Nanobody variants against a mycobacterial NucS domain protein

Our target is an endonuclease NucS C-terminal domain-containing protein from the Mycobacteriaceae. Here is its sequence, which may cover just one domain: MLARLDEAFEKEGIATYPRLTDPDLKSHDRVYILDAAKPIKGLAPMRELFRDETTLQEFIWKHHDWFPDLRRLGLHNFQQQAALGSGRRVDLLCKRRGSKQLVGIELKVREPDDRAVGQLQQYLDDLADHAQTNGYDSAHLIVITGQPDTSVRNRVEQYAARQGHEVTFLLYRVHMELSSHP

The binder is a nanobody of 123 residues, and it starts out like this: QLQLVESGGGLVQPGGSLRLSCEASGFIVSISRMGWYRQAPGKQRELVAFITTQGVTVYADSVKGRFTISRDNAKNTVYLQMNSLRPEDTAIYYCAKPKLGFAGVDDLDELYWGKGTPVTVSS

A model of the two together, with the target as the first chain:
């Protein structure tokens, strides 16, 4: 049953977490569907589908190769919840393959205005300082958010460009679909 | 060996347009941070426009809406399209590339420079 459903999802390009064939999956466990195509009508705010950001973080840690925008970067050597030299923690810390670039990945639920900008600017500075201290040639912050905010993105991108930092904003979306069992 | 060679400068009337080119060798423009700076007589060199590896652009307030930085991956070249030129745009224009990935746009000592191309805006 679950193996056939997992095969059908994979054929349709629908990723699940955990995999439906995961040997540790129990009948009461939640299974998440990662698909950015459509919102889920009538459900609570999107962050409730990822009630635990640790789950999304672990999914990205395990399956980053499934996402073209992350795969294109050639990321490896992941560390979860890595402490930077400032004491600030980044959700994932990794390295770009074939280069001396340190990469930090930060998962953000959409935040109001000024506070989010300042926090991301601090992450950029802290990551760059950590990269320099550890002999890297450059640093790159990847911000993954479930809600678009063009003002926050533009302000952080302008700051990063001026300071010599690199930042990428990625938008994740979750799609869930209920269909009749044939 | 890294080289930056600017061209396209000259004399133009106010309101006119020019396109500056910076042909690079010794590195790949399409994956590099690149900038245009200018220096008027008796003044310090200042940022005009900058483009990141991801295509994010930064402009000096005095040129926003009039100047556009772009690059052509096939020609390994960076451009500065200058429209609605004013006498205060008169300067030597320099192409620049950061020496290291951490250099900011204002870290002038951390940039590689081209030879410059003069632009004069006069009636």
């Amino acid at each position: 049953m679950l193996a056939r459903l997992d095969e059908a999802f994979e054929k349709e390009g629908i990723a699940t977490y955990p995999r439906l064939t995961d040997p540790d999956l129990k009948s009461h466990d939640r299974v998440y569907i990662l698909d950015a195509a459509k919102p889920i009508k009538g459900l609570a705010p999107m962050r409730e589908l990822f009630r635990d950001e640790t789950t999304l973080q672990e999914f990205i840690w395990k399956h980053h190769d499934w996402f073209p925008d992350l795969r294109r970067l050639g990321l490896h050597n992941f560390q979860q919840q890595a402490a930077l030299g400032s004491g600030r923690r980044v959700d994932l810390l990794c390295k770009r393959r074939g280069s001396k670039q340190l990469v930090g990945i930060e998962l953000k639920v959409r935040e109001p205005d000024d506070r989010a900008v300042g926090q991301l600017q601090q992450y950029l500075d802290d990551l760059a300082d950590h990269a320099q201290t550890n002999g890297y040639d450059s640093a790159h912050l990847i911000v993954i958010t479930g809600q678009p905010d063009t003002s926050v993105r533009n302000r952080v991108e302008q700051y990063a460009a001026r300071q010599g930092h690199e930042v990428t904003f990625l938008l994740y979306r979750v799609h869930m679909e209920l269909s009749s069992h044939p | 060996q890294l080289q930056l060679v600017e061209s396209g400068g000259g004399l133009v009337q106010p309101g006119g347009s020019l396109r500056l080119s910076c042909e690079a060798s010794g590195f790949i423009v399409s994956i590099s941070r690149m900038g245009w700076y200018r220096q008027a007589p008796g003044k310090q060199r200042e940022l005009v426009a900058f483009i990141t590896t991801q295509g994010v652009t930064v402009y000096a307030d005095s040129v926003k809406g009039r100047f556009t930085i772009s690059r052509d991956n096939a020609k390994n070249t960076v451009y500065l399209q200058m429209n609605s030129l004013r006498p205060e745009d008169t300067a030597i224009y320099y192409c620049a590339k950061p020496k290291l990935g951490f250099a900011g746009v204002d870290d002038l000592d951390e940039l590689y420079w081209g030879k410059g191309t003069p632009v004069t805006v006069s009636s």

I number each chain sequentially, without an antibody numbering scheme. The site brings together two stretches of the target. One runs from a helix carrying Ala128, Ala131 and Gln132, through a loop at Tyr136 and Asp137, into a strand at Ser138, Ala139 and His140. The other runs from a helix carrying Glu157, Gln158, Ala161, Arg162 and Gln163, around Gly164, into a strand at Glu166 and Val167.

The starting nanobody lays its CDR2 along the second stretch, while its CDR3 reaches both. Each variant is made from the best design so far, the incumbent, and compared with it. All the structures and changes in binding come from computation, and none was measured.

We begin with R33Y/G101R. The binder's Arg33, in CDR1, grazes the target's Gly164, while Gly101, in CDR3, brushes target residues Asp137, Ser138 and Gly164. The thing to know about R33Y/G101R is that it greatly weakens the predicted interaction. The variant cannot be placed reliably on the target, so I have no new contacts to describe. Losing the arginine could matter, as could crowding the space around the glycine, but we cannot separate the two.

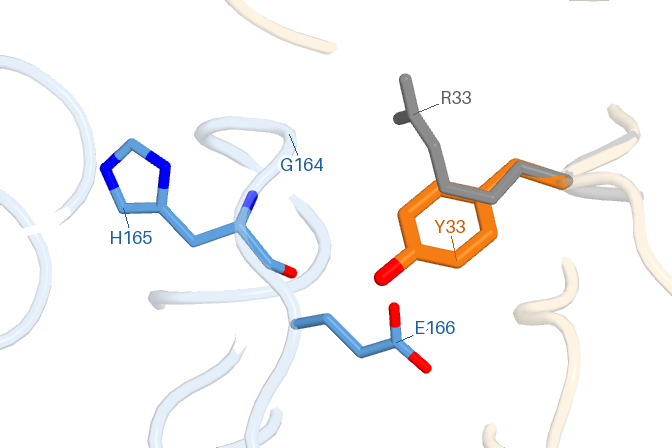
R33Y is laid onto the incumbent's pose, with the old side chain gray, the new one orange, and target residues Gly164, His165 and Glu166 blue. The close-ups each come from a single predicted structure, whose polar contacts are dashed; the text counts only contacts that most of the models share.

Next is Y59W, in CDR2, where the tyrosine lightly touches the target's Arg162. My guess, going by the prediction, is that Y59W leaves binding about unchanged. The tryptophan finds no lasting contact, so the larger ring seems to have nothing to work with. We keep the tyrosine.

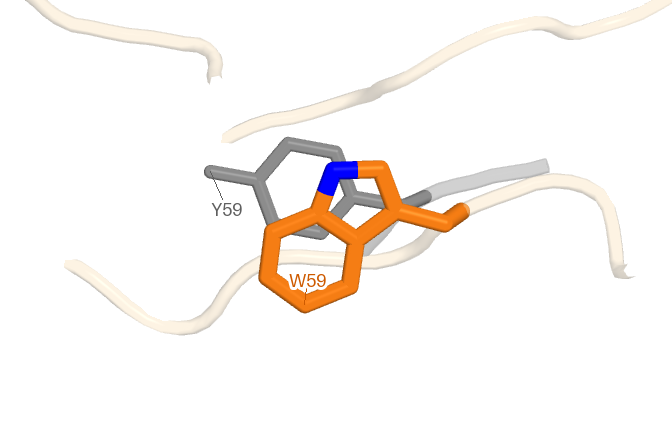
This is Y59W, with no target residue near enough to draw.

One position back we have V58Q, which replaces a valine resting against the target's Arg162. With V58Q, predicted binding weakens sharply, and no dependable pose emerges. Arginine has a hydrocarbon stalk beneath its charged tip, and a compact, nonpolar valine may suit that surface better than a flexible, polar glutamine.

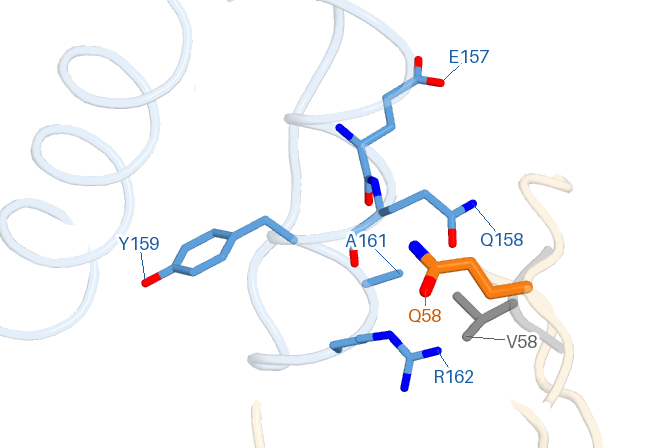
V58Q is laid onto the incumbent's pose beside target residues Glu157, Gln158, Tyr159, Ala161 and Arg162.

Over in CDR3, A103L enlarges an alanine that just reaches the target's Gln163 and Gly164. The A103L variant is predicted to bind the target worse. Its placement is uncertain, so I can only suggest that leucine extends too far for this part of the loop.

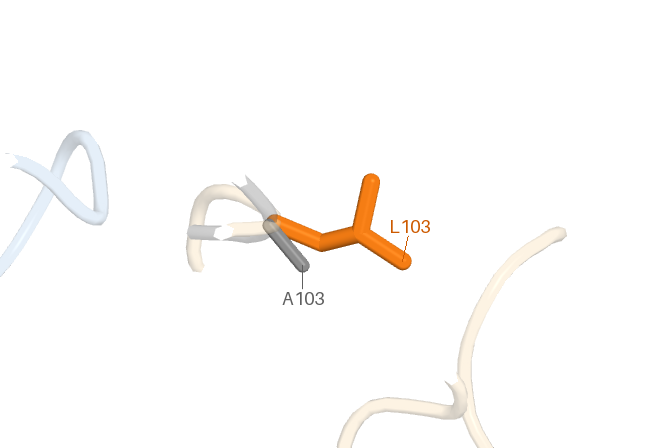
This is A103L, with no target residue within drawing range.

Its neighbor changes in G104E. The binder's Gly104 skims the target's Arg162, Gln163 and Gly164, where the helix ends. In the presence of G104E, modelled binding appears greatly diminished, and there is no trustworthy pose to inspect. You might expect glutamate to welcome a nearby arginine. But the C-terminal end of a helix exposes carbonyl oxygens, which may make it an uncomfortable place for a negative charge.

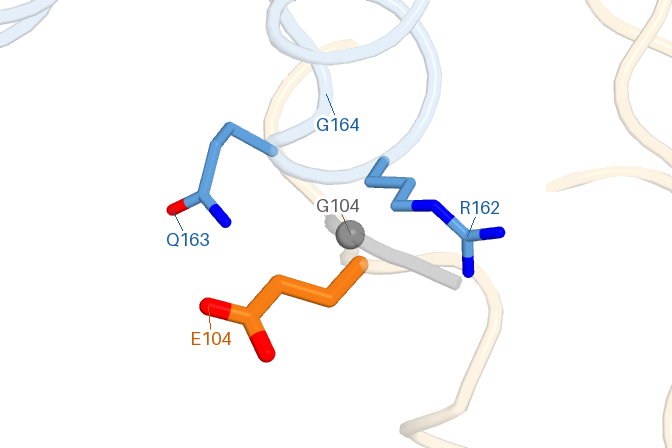
G104E is shown with target residues Arg162, Gln163 and Gly164.

Now consider R33Y/G104H. Both original residues lightly touch the target's Gly164, and the glycine also brushes Arg162 and Gln163 there. The thing to know about this pair is that it severely weakens the computed interaction. Again the nanobody has no convincing placement. Both variants containing R33Y fare badly, which casts suspicion on it, although neither tests it alone.

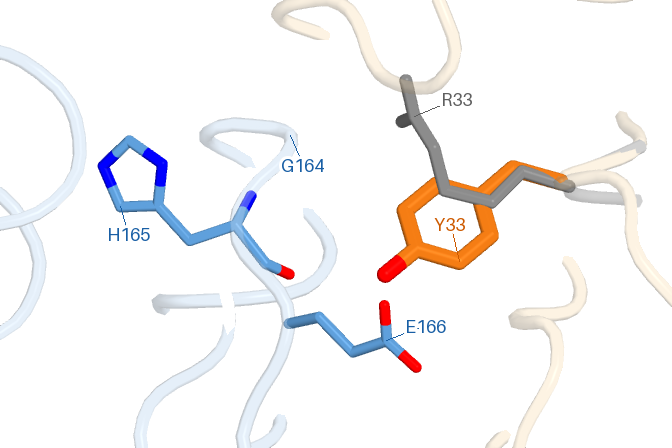
R33Y is overlaid on the incumbent's pose near target residues Gly164, His165 and Glu166.

R33N/D106F shortens that same arginine beside the target's Gly164, and replaces a CDR3 aspartate that has no consistent target contact. My guess from the modelling is that R33N/D106F weakens binding a great deal. No reliable pose is available to explain why. Asparagine may lack the reach of arginine, or trading a charge for an oily ring may disturb CDR3. The starting design is still our incumbent.

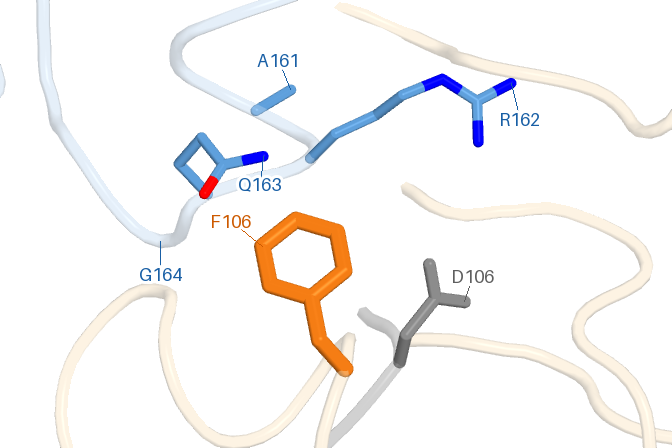
D106F is laid onto the incumbent's pose with target residues Ala161, Arg162, Gln163 and Gly164.

With A103V we return to the alanine at the edge of the target's Gln163 and Gly164. With this mutation, predicted binding improves. Valine makes the same glancing contacts, so those don't explain the gain. Perhaps its branch close to the backbone steadies the loop without needing the room that leucine does. This variant becomes the incumbent.

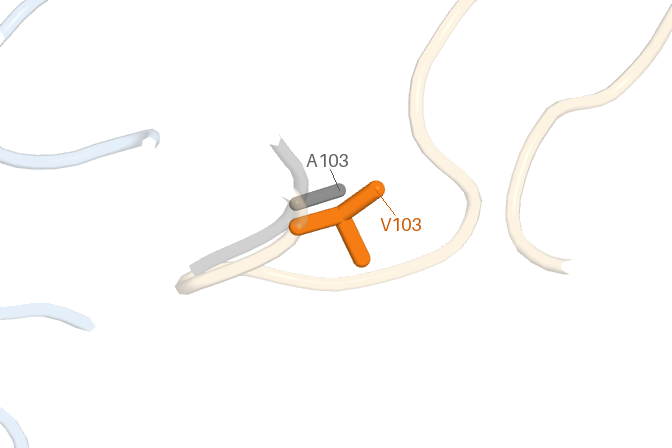
This is A103V, with no target residue near enough to draw.

On that background comes T57L/G104K. The binder's Thr57 hydrogen bonds through its backbone to the target's Gln158, and Gly104 skims the end of the same target helix. The T57L/G104K variant is predicted to bind the target better. Leu57 keeps the backbone bond, and Lys104 now lies against the target's Gln163. So there is room for a side chain at 104, and a positive one may suit the helix end where glutamate did not. I can't divide the credit between the mutations, and both go forward.

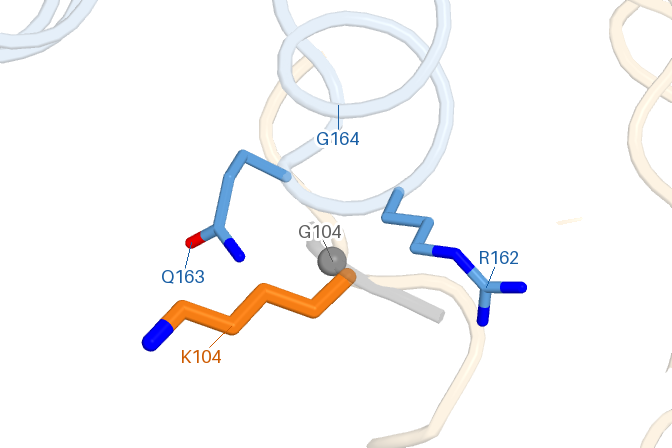
G104K is shown with target residues Arg162, Gln163 and Gly164.

Next, F102W/K104Q. The binder's Phe102 nestles among the target's Ala128, Ala131, Gln132, Asp137, Ser138 and Ala139, while Lys104 leans on the target's Gln163. In the presence of F102W/K104Q, computed binding appears diminished. Yet tryptophan keeps those neighbors and adds a hydrogen bond to the Asp137 backbone, and glutamine both rests on Gln163 and hydrogen bonds to it. The contacts don't account for the loss. Remember that a new hydrogen bond usually replaces one to water, so it need not pay off.

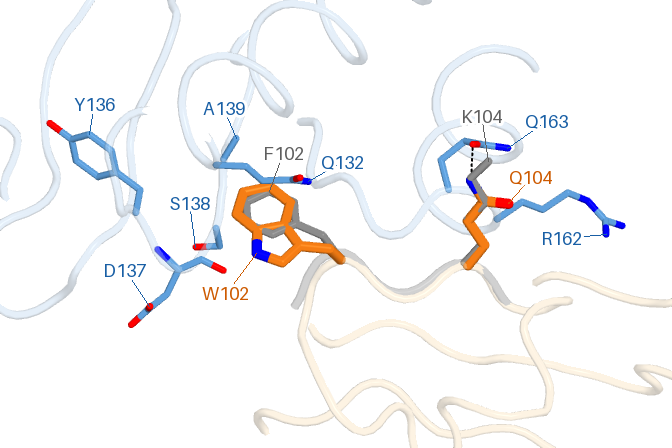
F102W/K104Q is shown with target residues Gln132, Tyr136 through Ala139, Arg162 and Gln163.

F50I/F102N changes that same ring together with the binder's Phe50, a CDR2 residue that grazes the target's Ala161. The thing to know about F50I/F102N is that it weakens the predicted interaction. Ile50 has no stable contact, and Asn102 only brushes the target's Ser138, Ala139, Gly164 and His165, although the binder's Tyr59 gains a backbone hydrogen bond to the target's Arg162. Lost nonpolar packing is a plausible cause, and either mutation could contribute.

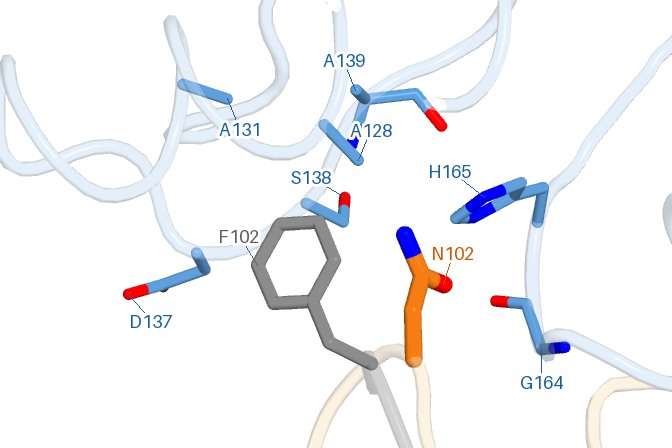
F102N is shown with target residues Ala128, Ala131, Asp137 through Ala139, Gly164 and His165.

F102Y simply adds a hydroxyl to the ring lying between the target's Ala128 helix and Ser138 strand. My guess, following the calculation, is that F102Y weakens binding. Tyrosine makes only light contact with the target's Gln132, Asp137, Gln163 and Gly164, and no longer sits against the alanines. That patch probably has trouble accommodating a polar tip on the ring.

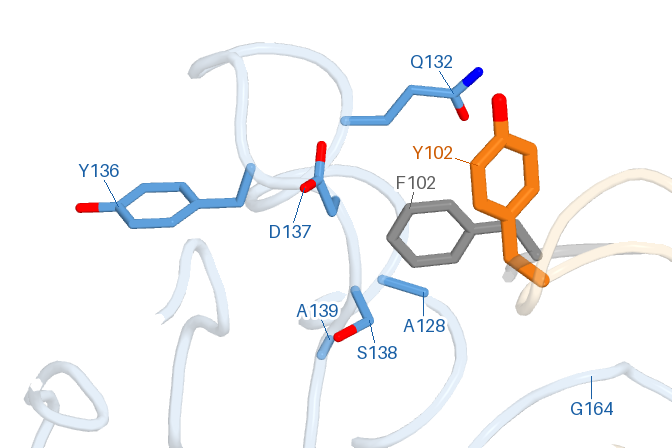
F102Y is shown with target residues Ala128, Gln132, Tyr136 through Ala139 and Gly164.

Now take F50M alone, at the phenylalanine that just reaches the target's Ala161. With F50M, predicted binding holds about steady. Methionine settles more closely on Ala161, while the binder's Gln54 loses a hydrogen bond to the backbone of the target's Val167. These changes may offset each other, or both may matter little. The incumbent stays.

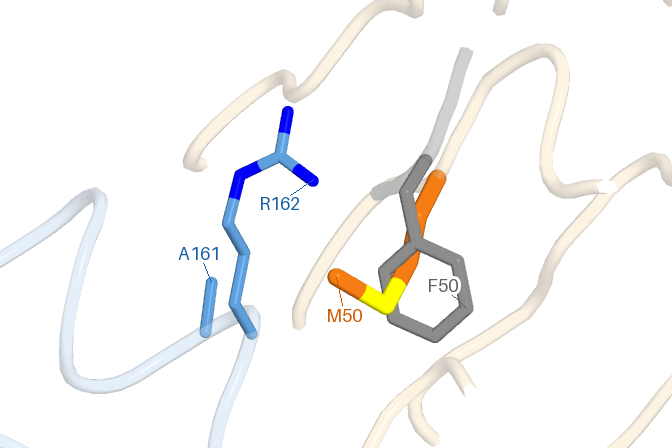
F50M is shown with target residues Ala161 and Arg162.

L100R replaces a CDR3 leucine that has no persistent contact with the target. The L100R variant is expected to bind the target better. The arginine has no persistent contact either. Elsewhere, the binder's Tyr59 gains a backbone hydrogen bond to the target's Arg162, and the binder's Gln54 loses its bond to the target's Val167 backbone. The benefit is presumably indirect, perhaps through loop shape or overall charge. L100R joins the incumbent.

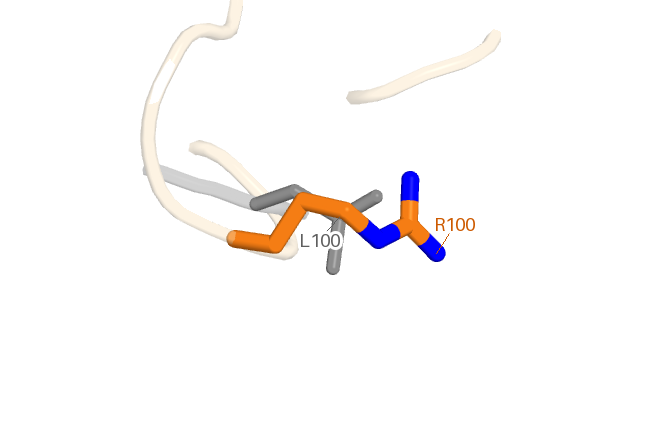
This is L100R, with no target residue within drawing range.

F102I puts a branched aliphatic side chain in place of the ring, which still lies against the target's Ala128, Ala131, Gln132 and Asp137 through Ala139. In the presence of F102I, predicted binding appears greatly diminished. Isoleucine keeps Ala128, Gln132 and Ser138 but gives up close contact with the rest, and the return of the bond from the binder's Gln54 to the target's Val167 does not compensate. Being nonpolar is apparently not enough here, and the reach of a flat ring seems to matter.

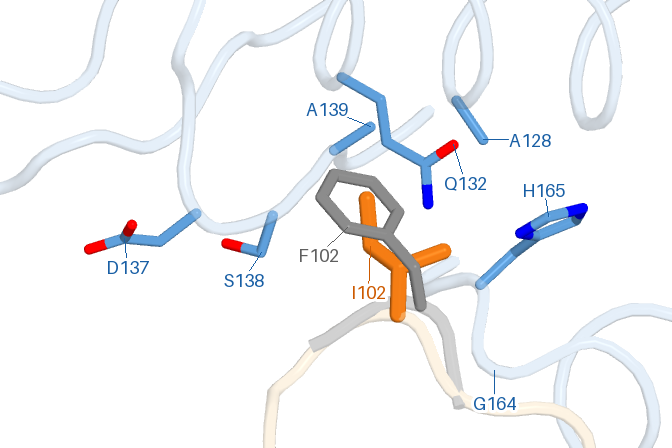
F102I is shown with target residues Ala128, Gln132, Asp137 through Ala139, Gly164 and His165.

V105E changes a CDR3 valine that rests on the target's Arg162 and shares a backbone-to-backbone hydrogen bond with it. The thing to know about V105E is that it weakens the modelled interaction. Glutamate keeps both contacts and even adds a salt bridge to Arg162, but the binder's Arg33 loses a hydrogen bond to the backbone of the target's Ala161. The salt bridge may not repay that loss and the cost of stripping water from a charge. We keep the valine.

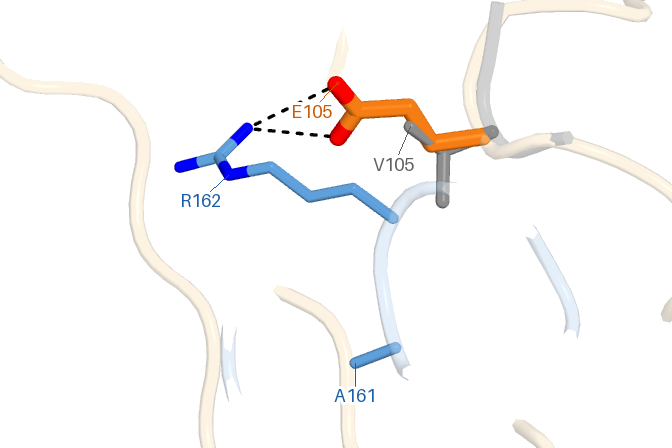
V105E is shown with target residues Ala161 and Arg162.

The best design overall, then, carries T57L/L100R/A103V/G104K. It is predicted to bind far better than the start, and its modelled interface is moderately confident. Here is its sequence: QLQLVESGGGLVQPGGSLRLSCEASGFIVSISRMGWYRQAPGKQRELVAFITTQGVLVYADSVKGRFTISRDNAKNTVYLQMNSLRPEDTAIYYCAKPKRGFVKVDDLDELYWGKGTPVTVSS

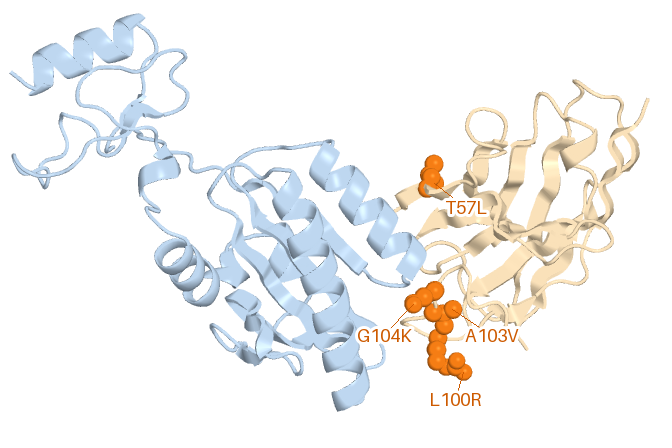
The whole final complex is shown with the target pale blue, the binder pale orange, and the side chains that differ from the start as orange spheres.

So what does this target want from a binder? At binder position 102, the predictions favor a plain aromatic ring against the patch formed by the target's Ala128, Ala131, Gln132 and Asp137 through Ala139. They favor compact, nonpolar valines at 58 and 105 against the target's Arg162. Backbone hydrogen bonds from the binder's Leu57, Tyr59 and Val105 hold on to that helix, with the binder's Thr52 and Val56 packed alongside. The binder's Arg33 bonds to the helix backbone and looks worth keeping, though it was never changed alone.

In CDR3, the predictions also favor valine at 103, arginine at 100, and lysine at 104, the last in company with Leu57 in CDR2. They argue against tyrosine or isoleucine at 102, leucine at 103, glutamine at 58, and glutamate at 104 or 105, however inviting the target's Arg162 may look as a partner for a negative charge.